Ranking minibinder variants against a YCII-related protein

The target is a YCII-related domain-containing protein from Aspergillaceae.

Target sequence: MLSRSLLRPIPLCKKPLSQSLAPSLTLVTSRRSMASKAKKEFLCILPDKPNSLERRLQVRPTHYEDVKGLVSSGALVAGGAMLESHAGEGETPAFKGSMIVYTAANAEEVKELIKSDIYARSGVWDVEKAQIIPYVSAVREPLP

Starting minibinder: LSEKKIEILEKFEKEYSEVMEFWAEYFKKNSGKPEEEQESMIKVFLQNMKAIVEEYKEKLEEQ

Predicted structure:
Amino acid sequence: MLSRSLLRPIPLCKKPLSQSLAPSLTLVTSRRSMASKAKKEFLCILPDKPNSLERRLQVRPTHYEDVKGLVSSGALVAGGAMLESHAGEGETPAFKGSMIVYTAANAEEVKELIKSDIYARSGVWDVEKAQIIPYVSAVREPLP
Amino acid sequence: LSEKKIEILEKFEKEYSEVMEFWAEYFKKNSGKPEEEQESMIKVFLQNMKAIVEEYKEKLEEQ
């Protein structure tokens, strides 16, 4: 088992910086088509790891702050905590995980959004058990 | 060691290293925050590492 620095740069190769300085007129029409490739919704079921409640509560303010950027950019369009049951008045909920609807071009982008979340990085979410389900929203209304 | 146990140990080393790198960066970036907040996050860090160890201990025992 080798001692390792926290930073492991691997300059295996420096690919040349692409210097495409001359835009093509054919690219202008193709760019409209590529820019209109729609982001799609993905329903994500993100279970918590066992014994994660204290970690979840401690990092939750950071999680809420971080997701504001995703909400404002449109990458996150619904989200909330999943529970074992609804808590009684004044009780602390028993969390099961999170449900999040992300928007992305594909599931790999969604996986990267999940992995970058502090809940994933600090071991609140059990990322190996995450479900990423292609989704089409039909109704989205607030609780009356 | 079986191929399955070797694979489990490789995944453990990868996850452990990634999480350690995250926490090292976190505490470096947040060194100016109040001491009480930093101490709370040290607890989160230690719980995270403990959970990883227990998860992989269980995976190895299942083999």
């Amino acid at each position: 088992m080798l001692s390792r620095s926290l930073l492991r740069p691997i300059p295996l190769c420096k690919k040349p910086l692409s210097q495409s300085l001359a835009p093509s007129l054919t690219l202008v029409t193709s760019r409209r088509s590529m820019a209109s490739k729609a982001k799609k919704e993905f329903l994500c079921i993100l279970p918590d790891k066992p014994n994660s409640l204290e970690r979840r509560l401690q990092v939750r303010p950071t999680h809420y702050e971080d997701v504001k950027g995703l909400v404002s950019s449109g990458a996150l369009v619904a989200g909330g905590a999943m529970l074992e049951s609804h808590a009684g008045e004044g009780e602390t909920p028993a969390f099961k995980g999170s449900m999040i609807v992300y928007t992305a071009a594909n599931a790999e982008e969604v996986k990267e959004l999940i992995k970058s979340d502090i809940y994933a990085r600090s071991g609140v979410w059990d990322v190996e058990k995450a479900q990423i389900i292609p989704y089409v929203s039909a109704v989205r209304e607030p609780l009356p | 060691l079986s191929e399955k146990k070797i694979e489990i140990l490789e995944k453990f080393e990868k996850e452990y290293s990634e999480v350690m790198e995250f926490w090292a960066e976190y505490f470096k970036k947040n060194s100016g925050k109040p001491e009480e907040e930093q101490e709370s996050m040290i607890k989160v860090f230690l719980q995270n590492m403990k959970a990883i160890v227990e998860e992989y201990k269980e995976k190895l025992e299942e083999q």

All structures and binding changes here are computed predictions, not measurements.

In round 1, how does predicted affinity change with E15M+V19F+Q47R? It falls, and the start remains the running best. The substitutions remove binder Glu15's salt bridge to target Lys49 and binder Gln47's hydrogen bond to target Glu54. The variant has no reliable pose, but its Arg47 might be repelled by the nearby target Arg55.

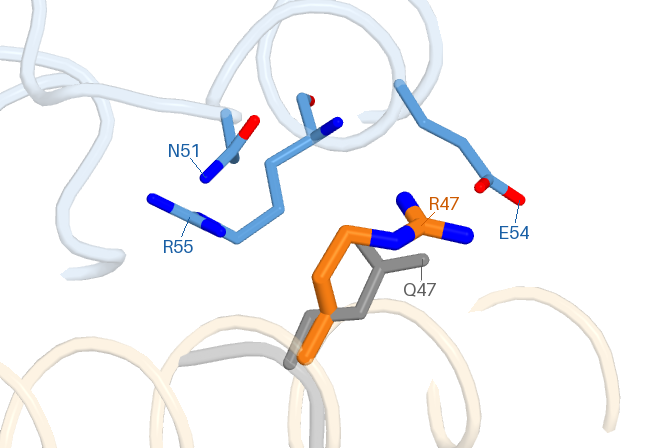
Q47R on the earlier pose near target Glu54 and Arg55, with the old side chain gray, the new one orange and target residues blue. Dashes in these pictures mark polar contacts in a single prediction; only those that persist from model to model count as bonds in the text.

What is M41L likely to do to binding in round 2? Likely diminish it, so it is not kept. Binder Met41 rests against target Val59, and with leucine no convincing complex emerges. Both side chains are hydrophobic, and the contacts do not explain the difference.

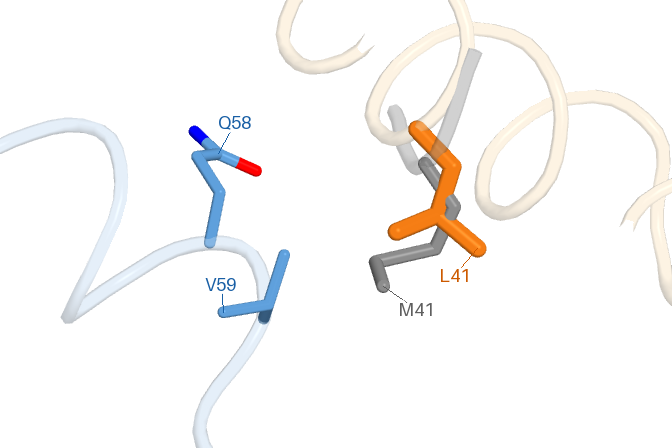
M41L beside target Gln58 and Val59.

Is W23S, in round 3, a gain, a loss or neutral? A predicted loss. Binder Trp23 lies against target Ser122, and serine leaves the binder's placement uncertain. So small a side chain probably cannot cover the surface that the indole ring does.

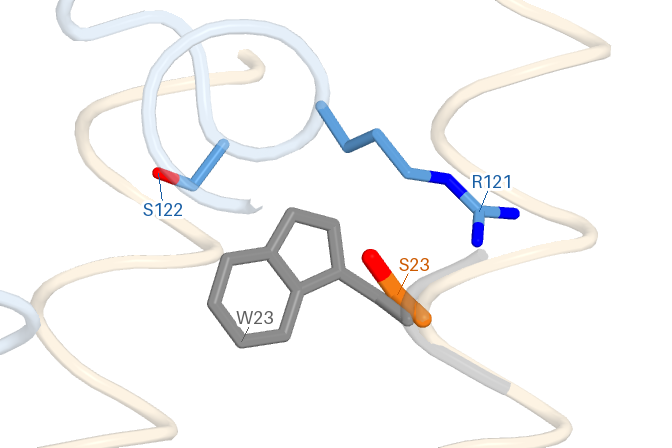
W23S on the earlier pose, with target Arg121 and Ser122.

Does K11L+E13K+S40F favor or disfavor binding in round 4? It is predicted to disfavor it. Binder Lys11 and Ser40 only graze target Glu128 and Gln58, respectively, and binder Glu13 has no steady partner. These marginal contacts do not explain why the variant lacks a dependable pose.

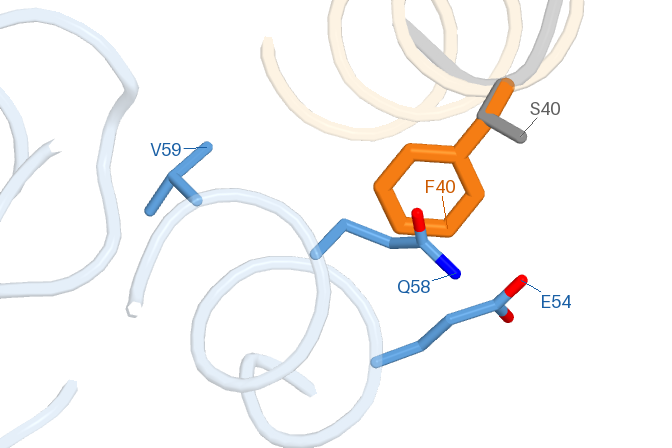
S40F on the earlier pose, with target Glu54, Gln58 and Val59.

How does F22K+W23N+Q47D change binding in round 5? It erodes predicted binding. Binder Phe22 and Trp23 together cover target Ile118, Arg121 and Ser122, and the variant cannot be placed reliably. Losing both rings while putting lysine near an arginine is a plausible cause, though the substitutions cannot be judged separately.

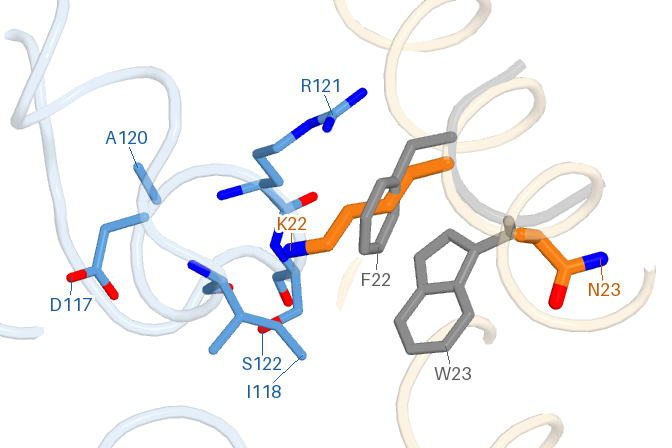
F22K and W23N on the earlier pose, with target Ile118, Arg121 and Ser122.

What happens to predicted affinity with E21N in round 6? It holds about steady, and the start is still the running best. Neither glutamate nor asparagine at binder position 21 makes lasting contact with the target, which probably explains why removing the charge matters little.

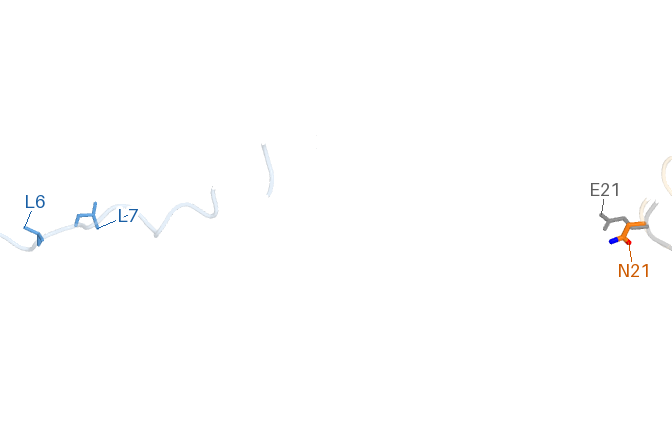
E21N with target Leu6 and Leu7.

What is V19K+F22A+N48H likely to do in round 7? Likely weaken binding. Binder Asn48 ordinarily hydrogen-bonds to the backbone of target Ser122. The variant replaces that amide, strips away the binder's Phe22 ring and puts a positive charge where binder Val19 brushes target Arg121. With no trustworthy pose, any of these could be responsible.

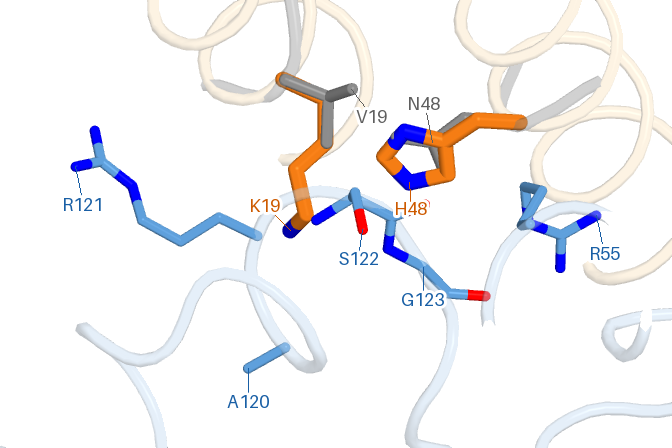
N48H and V19K on the earlier pose, with target Arg55, Arg121 and Ser122.

Does A51D count as a gain, a loss or neutral in round 8? A predicted gain, and it becomes the running best. Binder Ala51 hardly reaches target Arg55, whereas Asp51 forms a salt bridge with it, the likely source of the improvement.

Elsewhere, binder Glu18 pairs with target Arg121, and binder Tyr26 settles against target Thr62. In exchange, the binder loses Glu15's bridge to target Lys49, Trp23's packing against target Ser122 and Gln47's hydrogen bond to target Glu54.

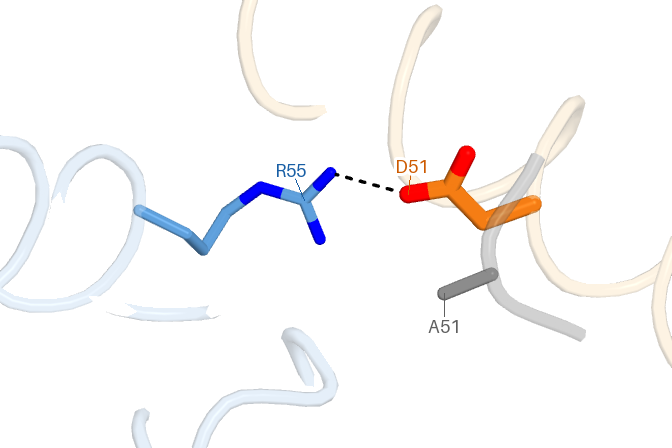
A51D beside target Arg55.

In round 9, does V44A+D51L+K59R favor or disfavor binding? It strongly disfavors it in the prediction and is dropped. Leucine cannot keep binder Asp51's new bridge to target Arg55, and alanine offers less surface than binder Val44 against target Gln58. Binder Lys59 has no steady partner beforehand, so those two changes seem the likelier causes, though the variant's pose is unresolved.

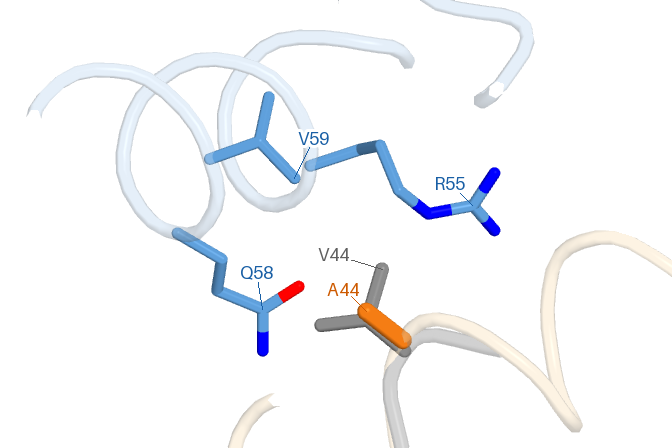
V44A on the earlier pose, with target Arg55, Gln58 and Val59.

How does F22N alone affect binding in round 10? It sharply erodes predicted binding and is set aside. Binder Phe22 presses against target Ile118 and Arg121, and asparagine yields no credible complex. This suggests that the patch needs a broad nonpolar face, which a short amide cannot supply.

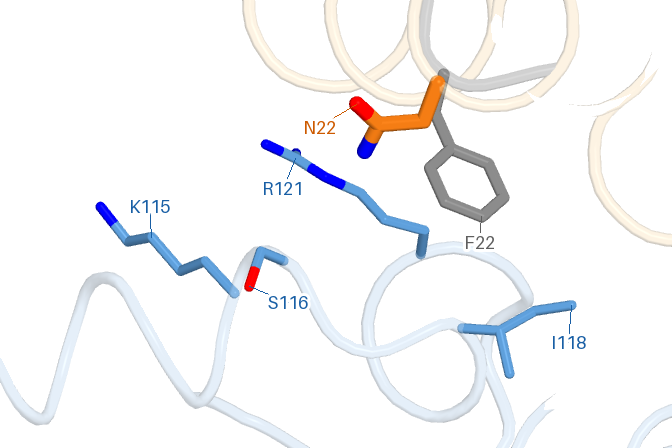
F22N on the earlier pose, with target Ser116, Ile118 and Arg121.

How does predicted affinity respond in round 11 to M41L, now made alongside Asp51? It rises greatly, making A51D+M41L the running best. Where binder Met41 leans on target Val59, Leu41 lightly touches target Gln58, Val59 and Thr62. Binder Trp23 gains packing against target Ile118 and a hydrogen bond to the backbone of target Arg121, although binder Lys14 comes near the like-charged target Lys115.

The benefit may come from the better-seated tryptophan more than from leucine's own contacts. The same substitution ranks worse in round 2, so its effect depends on the surrounding design.

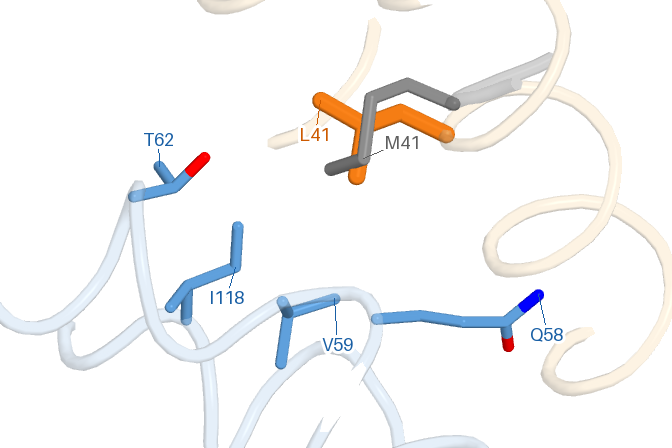
M41L with target Gln58, Val59, Thr62 and Ile118.

What is the likely effect of Y26M+L41I+Q47D in round 12? Much weaker predicted binding, so the running best stands. The binder gives up Tyr26's ring against target Thr62 and Gln47's side chain against target Arg55. Isoleucine also branches closer to the backbone than leucine and may fit differently. No clear pose emerges to separate these effects.

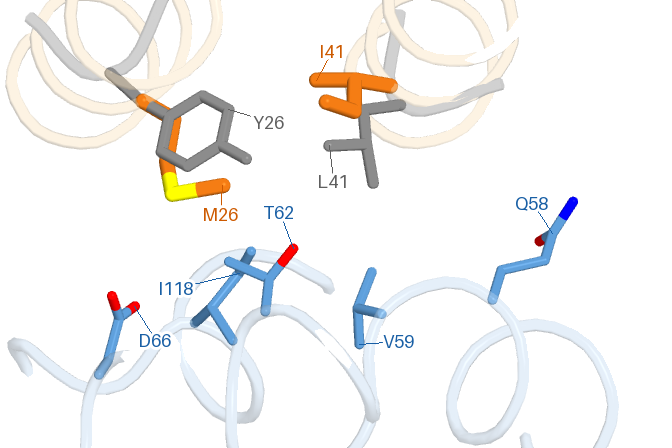
Y26M and L41I on the earlier pose, with target Gln58, Val59 and Thr62.

Is V19Q+E35K+Q47D a gain, a loss or neutral in round 13? A predicted loss, and it is not kept. Binder position 19 still skims target Arg121 and position 35 still has no steady partner, while Asp47 only grazes target Arg55.

Binder Trp23 gains packing with target Arg121, and binder Tyr26 reaches target Asp66 and Ile118. However, binder Glu18 loses its bridge to target Arg121, and binder Phe22 leaves target Ile118. Those losses may outweigh the gains.

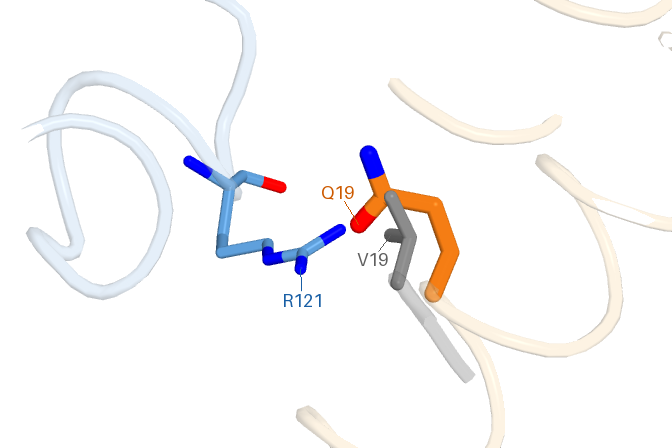
V19Q beside target Arg121.

Does E18P+L41T+D51P help or hinder binding in round 14? It is predicted to hinder it severely. The prolines remove the salt bridges from binder Glu18 to target Arg121 and binder Asp51 to target Arg55, while threonine makes position 41 more polar. Proline also tends to break helices, and each binder helix receives one, which may explain the lack of a settled pose.

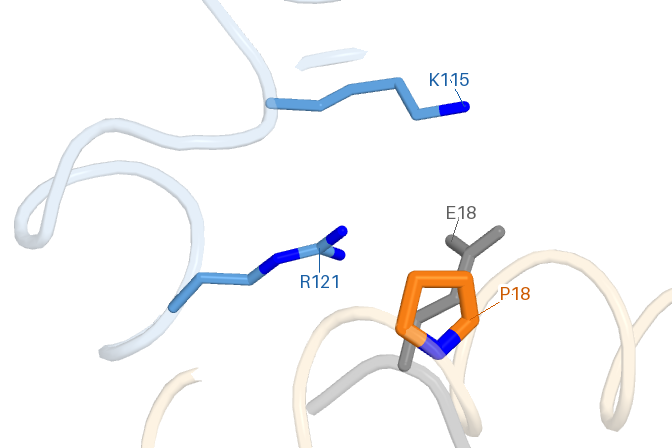
E18P on the earlier pose, with target Lys115 and Arg121.

How does W23M change binding in round 15? It greatly erodes predicted binding, so tryptophan stays. Binder Trp23 covers target Ile118 and Ser122 and hydrogen-bonds to the backbone of target Arg121, but Met23 holds no steady contact. The binder shifts, picking up some packing elsewhere while its Lys59 loses a bridge to target Glu128. Hydrophobicity alone seems insufficient here.

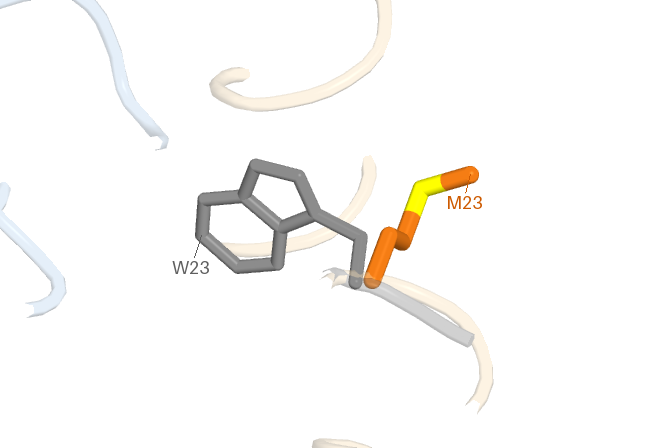
W23M, with the old binder laid onto the new pose.

Where does predicted affinity go with F22W+Q47D+D51E in round 16? It rises, and this variant becomes the running best. Binder Trp22 keeps the contacts with target Ile118 and Arg121, and adds packing and a backbone hydrogen bond with target Ser116. Its ring has an NH donor that phenylalanine lacks. Binder Glu51 preserves the bridge to target Arg55, which binder Asp47 only brushes.

Target Arg121 gains packing from binder Trp23 but loses its bridge to binder Glu18, and binder Glu55 no longer sits near the like-charged target Glu128. Trp22 is a plausible contributor, but no variant isolates it.

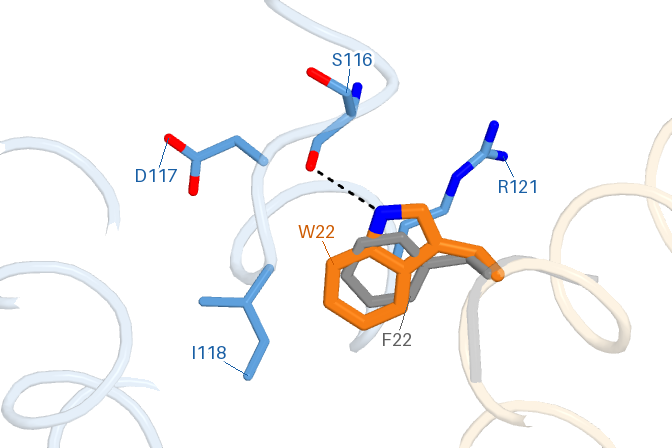
F22W, with the old binder laid onto the new pose, near target Ser116, Ile118 and Arg121.

Which design ranks best overall? The round 16 variant, which carries F22W+M41L+Q47D+A51E relative to the start. It is predicted to bind far better than the start, with a confidently modelled interface.

Final sequence: LSEKKIEILEKFEKEYSEVMEWWAEYFKKNSGKPEEEQESLIKVFLDNMKEIVEEYKEKLEEQ

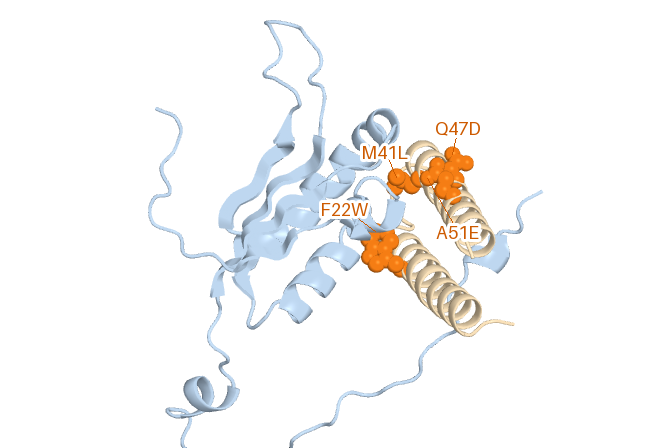
The final complex, with the target pale blue, the binder pale orange and side chains that differ from the start as orange spheres.

What does this target want from a binder? The predictions favor large aromatic side chains at binder positions 22 and 23, against target Ile118, Arg121 and Ser122, where tryptophans can also hydrogen-bond to the target backbone. They favor an acidic residue at binder position 51, facing target Arg55, and leucine at 41 once that acid is present.

In the best model, binder Tyr26 and Val44 add packing along the target helix spanning Arg55 to Thr62, and binder Asn48 hydrogen-bonds to the backbone of target Arg121. Binder Glu18, Glu55 and Lys59 pair with target Lys115, Lys49 and Glu128, respectively. None of these supporting positions is tested alone.

The predictions disfavor small polar residues at binder positions 22 and 23, and methionine at 23. Combined substitutions also argue, less directly, against removing the acid at 51 or placing proline within the helices.